# Mutating a minibinder against a CBS domain-containing protein

The target was a CBS domain-containing protein from Gammaproteobacteria.

Target sequence: MKISQMMQRKLITLDMDDTLANAKKLFEQHNMHHILINNKSTLAGVITDRDLWQNLSPTVGTRNETPQDSFILNKKVHLIMARDLITATEEVSLTDAILLFHDHKISCLPVVNENQQAVGIITWRDIIKVIAVQYRRKTNDNLTTHSDSQKVINTDNHDDIDNK

The binder was a helical miniprotein of 64 residues.

Starting sequence: SEKAAIRLVKLLYSILKENGASEERMEYTYETLALILRAVPALEDYAKELEKDPEGFMEWLMQQ

Modelled complex:
Amino acid sequence: MKISQMMQRKLITLDMDDTLANAKKLFEQHNMHHILINNKSTLAGVITDRDLWQNLSPTVGTRNETPQDSFILNKKVHLIMARDLITATEEVSLTDAILLFHDHKISCLPVVNENQQAVGIITWRDIIKVIAVQYRRKTNDNLTTHSDSQKVINTDNHDDIDNK
Amino acid sequence: SEKAAIRLVKLLYSILKENGASEERMEYTYETLALILRAVPALEDYAKELEKDPEGFMEWLMQQ
């Protein structure tokens, strides 16, 4: 399986000059943990909800929000975004994507085209969901089929969960 | 195969532990680890032990 078959294609992005307030609003609206940051048309960085909260006080978003909270919320996202990104191309396999998560200790994997434009994103939840679907299907095949599920079991030298 | 399934379960667990897992991330990851084990009939008892005590079973498995 290639990551282009499973990646999230509807990207929620900001530009480098957008504010922490813009990021906060997006995290609240979309139940997500990563926002891709663009410099014009190219991928420039990533901000997480954890990164955002480390830069905000507990009073942000409450009736006790202070003028200092408002000042911090007006700061630009590029001041706190991660810039040294690990990315993939659409041709990367699911197995190689899992190894990128392992080797680089990342929480998301942006997918870029040849022009360094973001075309997708993969999170840990996306990886785990695809694996769950594949193994739930194998379990059902073991319960309902004769010998065909044995072919799936015989891929001993593969860490790839895609059993073509 | 038993060997391939165990290698995958160990790999996913190591990634989970290195990335500072939230309780939510641990929960849905452990559910998938159990599915991987149950897909191999010989590993059904491992799946049961994982579901009973995910952290204890995985720490034991990593040392095997």

The site on the target was mostly helical. It combined nonpolar and aromatic residues, including Ile98, Phe101, Trp124, Ile128, Ile131 and Tyr135, with polar and basic ones such as His102, Lys105, Arg125 and Arg136.

Every structure and outcome described here was computed, and none was measured. Each candidate was built on and compared with the baseline, meaning the best design up to that point.

## Alanine 4 to asparagine

Ala4, early in the binder's first helix, had no steady contact with the target. When asparagine was introduced, the predicted verdict was severe impairment, and the starting design remained the baseline.

The candidate could not be placed reliably on the target, so contacts offered no explanation. Asparagine favors helices much less than alanine does and may have unsettled the fold.

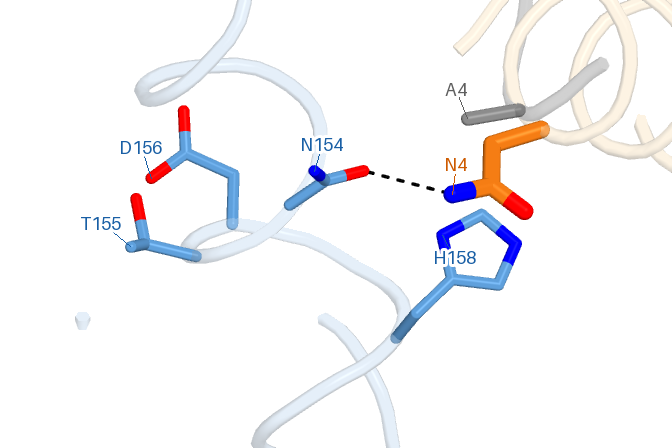
Alanine 4 to asparagine, with the old side chain in gray, the new one in orange and target residues Asn154, Thr155, Asp156 and His158 in blue. Here and below, any dashes link polar atoms that lie close in one sampled model; the description keeps to bonds found in a majority of the models.

## Glutamate 18 to histidine

Glu18, in the first helix, only grazed the target's His102 and Lys105. With histidine in place, the binder was predicted to outbind the baseline, and the mutation was kept.

His18 rested against target Lys105, while binder Leu35 gained contact with target Arg136. The ring may have offered the lysine's long side chain a better packing surface.

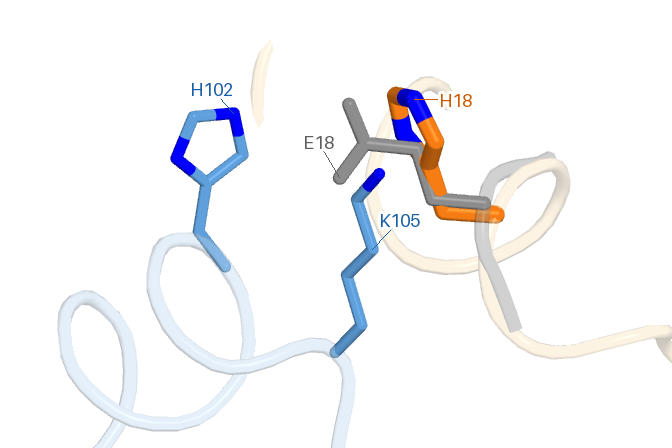
Glutamate 18 to histidine, with target His102 and Lys105.

## Leucine 12 to methionine

Leu12, midway along the first helix, lay against target Trp124 and Ile131. In silico, the methionine variant's affinity fell far below the baseline's, so leucine stayed.

No dependable bound arrangement emerged. Both residues are hydrophobic, which suggests that leucine's branched shape mattered here.

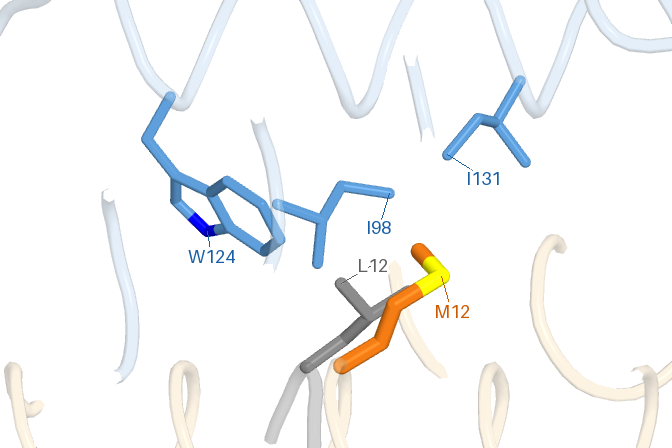
Leucine 12 to methionine, with target Ile98, Trp124 and Ile131.

## Glutamate 24 to lysine and arginine 25 to glutamate

In the binder's second helix, Glu24 formed a salt bridge with target Arg125, and Arg25 leaned on target Trp124. Carrying both charge reversals, the binder was expected to attach more firmly, and it became the baseline.

Glu25 took over the salt bridge and still touched Trp124, while Lys24 had no steady partner. The binder shifted: its Leu11 reached target Leu99, Ile15 reached target Ile98, and Ser14 hydrogen-bonded to target His102. Binder Leu12 and Tyr28 left Trp124, and Tyr28 also left Arg125. An acid may suit position 25 better than a positive charge so near Arg125, but neither mutation was tested alone.

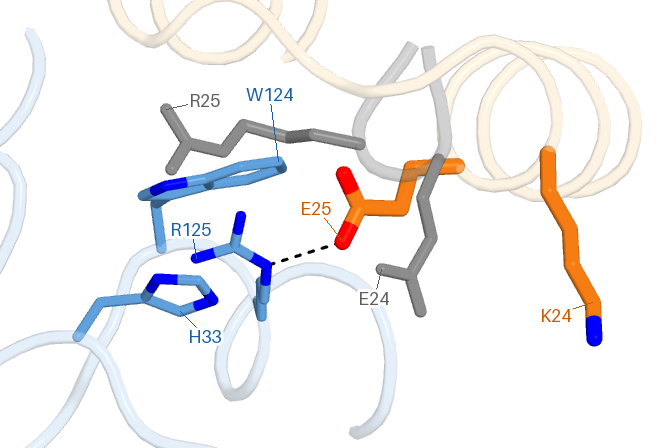
Glutamate 24 to lysine and arginine 25 to glutamate, with target His33, Trp124 and Arg125.

## Isoleucine 15 to valine

Ile15, in the first helix, nestled among target Ile98, Phe101, His102 and Trp124. Once valine was introduced, the computed verdict was impaired binding, and isoleucine was retained.

Val15 no longer reached Ile98, although binder Leu12 picked up that contact. Being a carbon shorter, valine probably filled this hydrophobic patch less completely.

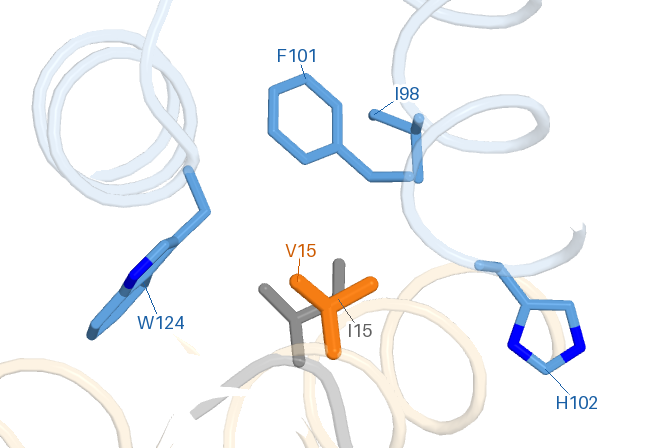
Isoleucine 15 to valine, with target Ile98, Phe101, His102 and Trp124.

## Leucine 11 to isoleucine

One helical turn earlier, Leu11 touched target Ile98, Leu99 and His102. With isoleucine there, the modelled binder appeared to match the baseline, which stood.

Ile11 kept only His102. Binder Leu16 gained target Ile128, while other contacts lapsed, including the hydrogen bond from binder Ser14. The contacts did not explain why these losses cost so little.

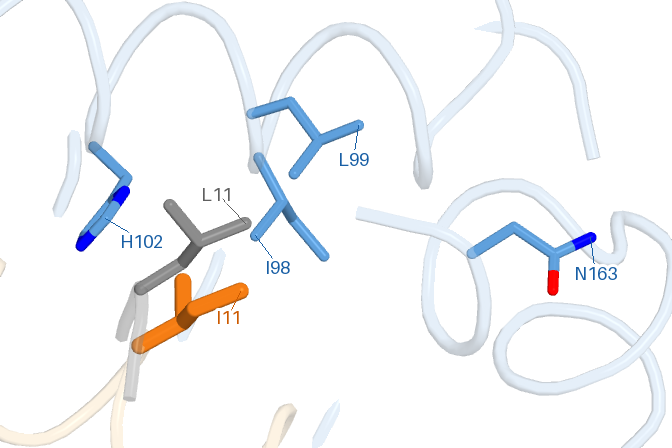
Leucine 11 to isoleucine, with target Ile98, Leu99 and His102.

## Alanine 21 to methionine

Ala21, in the loop between the binder's first two helices, sat against target Trp124. The methionine variant's computed affinity declined relative to the baseline, and it was set aside.

Met21 still touched Trp124, but binder Leu16 lost that contact and binder Ile15 lost target Ile98. The longer side chain may have crowded its neighbors away from the target.

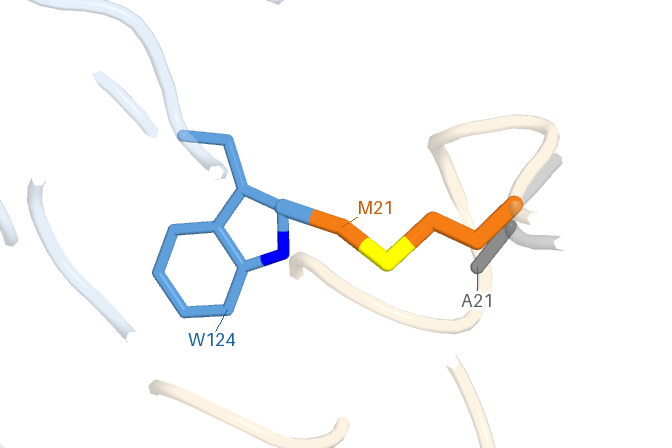
Alanine 21 to methionine, with target Trp124.

## Alanine 39 to glycine and glutamate 44 to isoleucine

Ala39, in the second helix, touched target Tyr135, whereas Glu44, in the third, had no regular target partner. Carrying both mutations, the binder was predicted to attach about as firmly as before, and neither was adopted.

Neither new residue made steady contact with the target. Alanine's contact with Tyr135 therefore seemed dispensable, though effects within a pair can cancel.

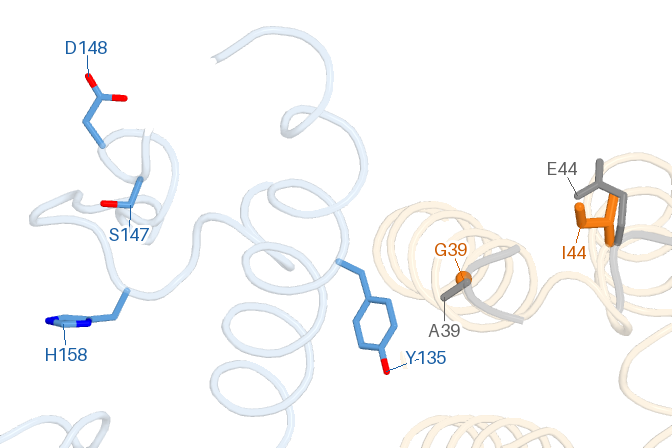
Alanine 39 to glycine and glutamate 44 to isoleucine, with target Tyr135, Ser147, Asp148 and His158.

## Threonine 29 to valine

Thr29, in the second helix, rested on target Ile128 in this baseline. When valine was introduced, the predicted verdict was essentially no change, so threonine stayed.

Val29 met the same isoleucine. Valine has nearly threonine's shape with a methyl in place of the hydroxyl, so the hydroxyl probably added little.

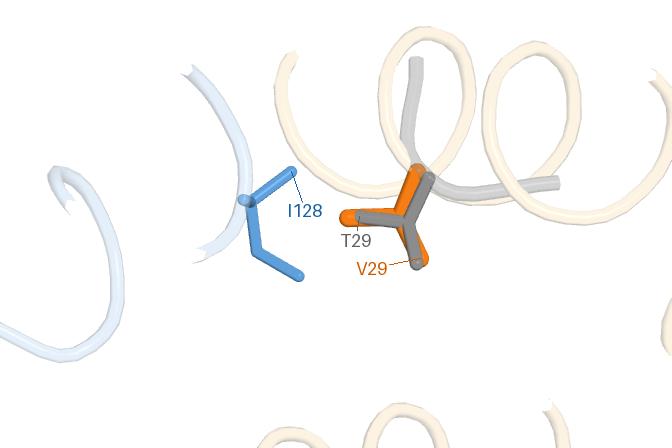
Threonine 29 to valine, with target Ile128.

## Arginine 7 to lysine

Arg7, in the first helix, made no lasting contact with the target. With lysine in place, predicted binding matched the baseline, which was left as it was.

Lys7 was equally unengaged. Preserving the charge at a position outside the interface presumably disturbed little.

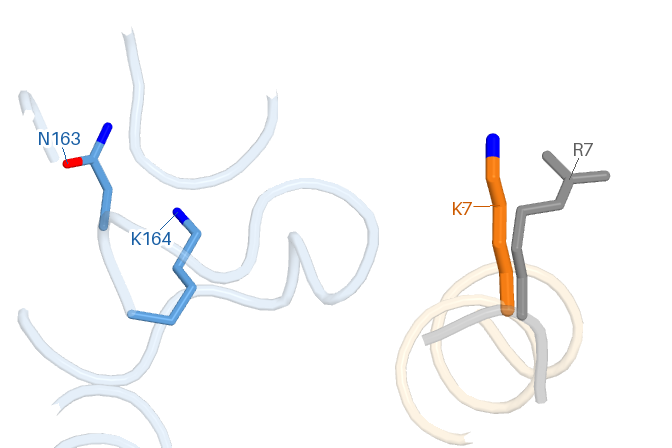
Arginine 7 to lysine, with target Asn163 and Lys164.

## Asparagine 19 to aspartate

Asn19, late in the first helix, lay against target Ser107 and Trp124. In silico, the aspartate variant's affinity dropped below the baseline's, and asparagine was kept.

Asp19 held on to Trp124 but lost Ser107, and the binder shifted. In the starting design, Asn19 had hydrogen-bonded to the backbone of target Ile106. Aspartate lacks the amide's hydrogen-bond donor and adds a charge, either of which might suit that loop poorly.

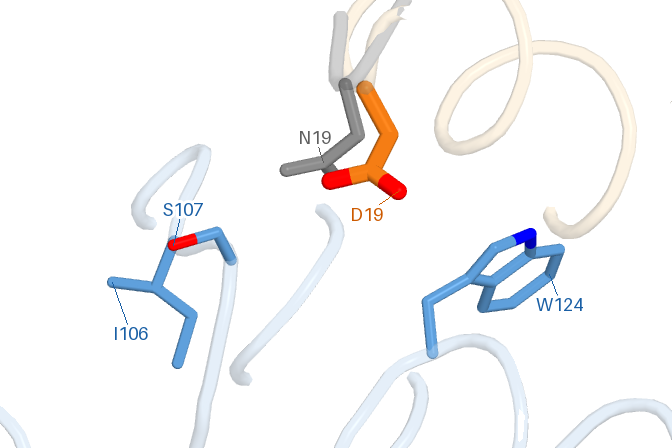
Asparagine 19 to aspartate, with target Ile106, Ser107 and Trp124.

## Isoleucine 36 to tryptophan

Ile36, in the second helix, fitted against target Ile131 and Tyr135. Carrying tryptophan, the binder was expected to attach far less firmly, and the candidate was dropped.

Trp36 touched Tyr135 but not Ile131, while binder Leu16 gained target Ile128. The broad indole ring was probably too large for the space isoleucine had occupied.

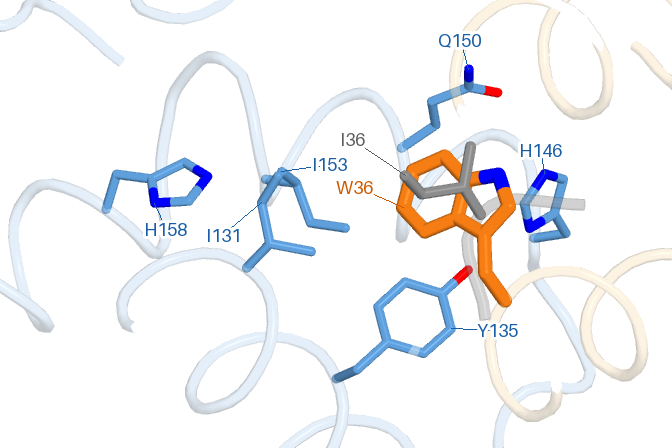
Isoleucine 36 to tryptophan, with target residues including Ile131 and Tyr135.

## Glutamate 31 to lysine

Glu31, in the second helix, formed a salt bridge with target Arg136. When lysine replaced it, the computed verdict was no appreciable change, and glutamate remained.

Lys31 found no steady partner. The lost bridge was apparently worth little, as is common for surface charges that water can solvate instead.

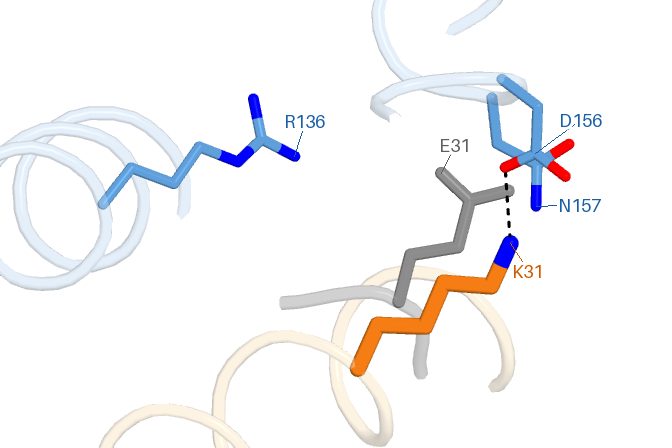
Glutamate 31 to lysine, with target Arg136, Asp156 and Asn157.

## Proline 41 to methionine

Pro41, in the loop after the second helix, had no persistent target contact. With methionine in place, the binder was predicted to underperform the baseline, so proline stayed.

Met41 just brushed target Lys151. Binder Ile15 lost target Ile98, and binder Glu31 lost its salt bridge. Proline restricts the backbone and may have helped hold the helices in position.

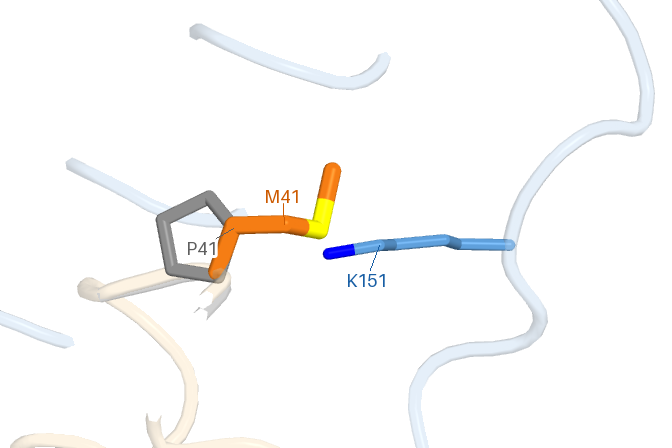
Proline 41 to methionine, with target Lys151 and the old binder overlaid on the new pose.

## Leucine 16 to alanine

Leu16, in the first helix, pressed against target Trp124. The alanine variant's computed affinity improved over the baseline, and the mutation was carried forward.

Ala16 still touched Trp124, and binder Thr32 gained target Ile128. Meanwhile, the binder gave up the Ser14 hydrogen bond, the Glu31 salt bridge and Leu35's contact with target Tyr135. A small, helix-favoring residue may have let it settle more comfortably around the tryptophan.

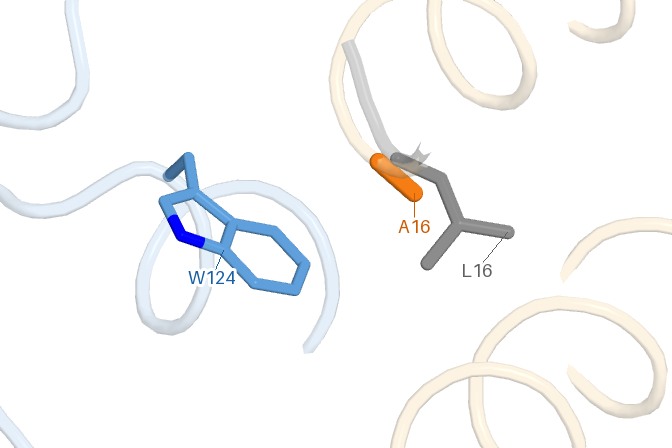
Leucine 16 to alanine, with target Trp124.

## Threonine 29 to valine, revisited

In the current baseline, binder Thr29 only skimmed target Trp124 and Ile128. Carrying valine, the binder was modelled to attach with about equal firmness, and threonine again stayed.

Val29 made fuller contact with Ile128, while binder Glu25 lost its packing against target Arg125. Both tests suggested that this position accepted either small branched residue.

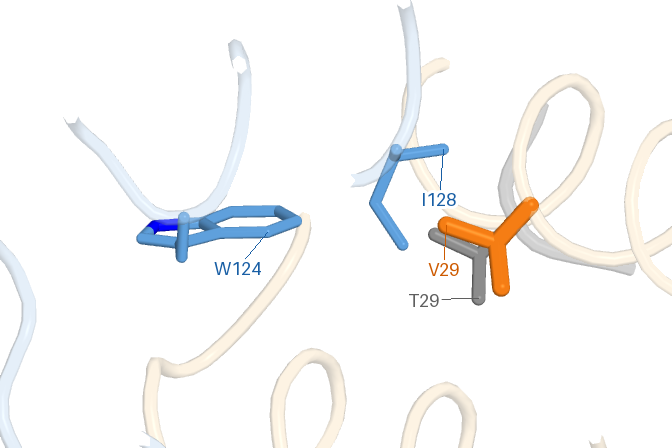
Threonine 29 to valine, with target Trp124 and Ile128.

## Tyrosine 28 to phenylalanine

Tyr28, in the second helix, spread across target Ile128, Lys129 and Ala132. With phenylalanine in place, the binder appeared to match the baseline in predicted affinity, and tyrosine was retained.

Phe28 covered the same residues, suggesting that the ring made these contacts without needing the hydroxyl.

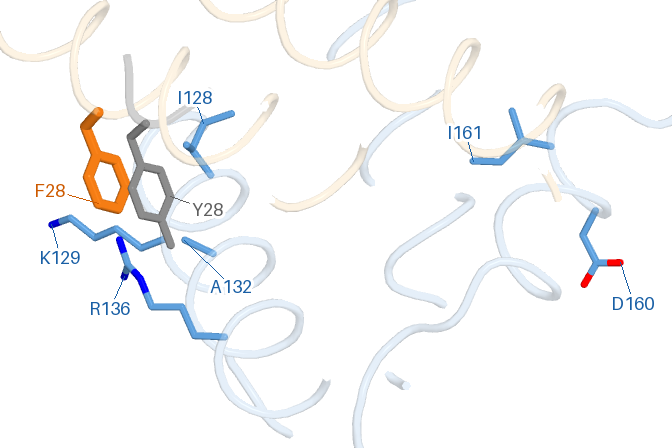
Tyrosine 28 to phenylalanine, with target residues including Ile128, Lys129 and Ala132.

## The resulting design and the target's preferences

The best design combined glutamate 18 to histidine, glutamate 24 to lysine, arginine 25 to glutamate and leucine 16 to alanine. Its predicted binding was far better than the starting design's, and its interface was modelled with confidence.

Final sequence: SEKAAIRLVKLLYSIAKHNGASEKEMEYTYETLALILRAVPALEDYAKELEKDPEGFMEWLMQQ

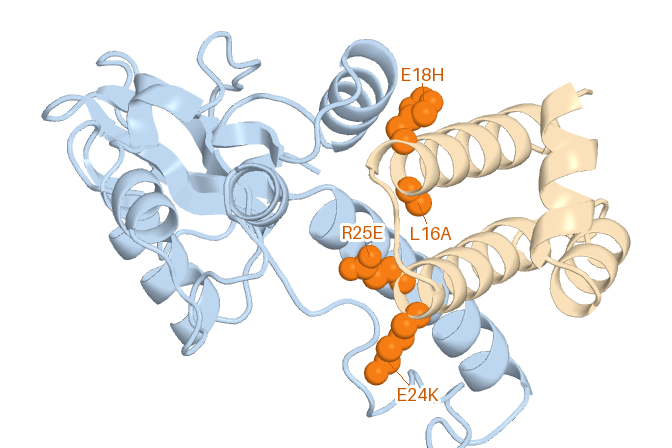
The whole final complex, with the target in pale blue, the binder in pale orange and side chains that differ from the start as orange spheres.

The predictions favored a closely fitted hydrophobic face spanning two binder helices. Its sensitive positions were Leu12 against target Ile128 and Ile131, Ile15 among target Ile98, Phe101, His102 and Trp124, and Ile36 against target Ile131 and Tyr135. Beside target Trp124, alanine did better than the larger residue compared at both binder positions 16 and 21.

Around that face, the predictions favored histidine at binder position 18 against target Lys105, a neutral amide at 19 beside the target's loop, and Glu25 paired with target Arg125, tested only together with binder Lys24. Conservative mutations at binder positions 7, 11, 28 and 29 were tolerated, as was charge reversal at 31.

The binder changes to avoid, by these predictions, were methionine at 12, a shorter side chain at 15, aspartate at 19 and extra bulk at 21 or 36. Asparagine at 4 and methionine at 41 were also disfavored, probably because the interface depended on the fold supporting it.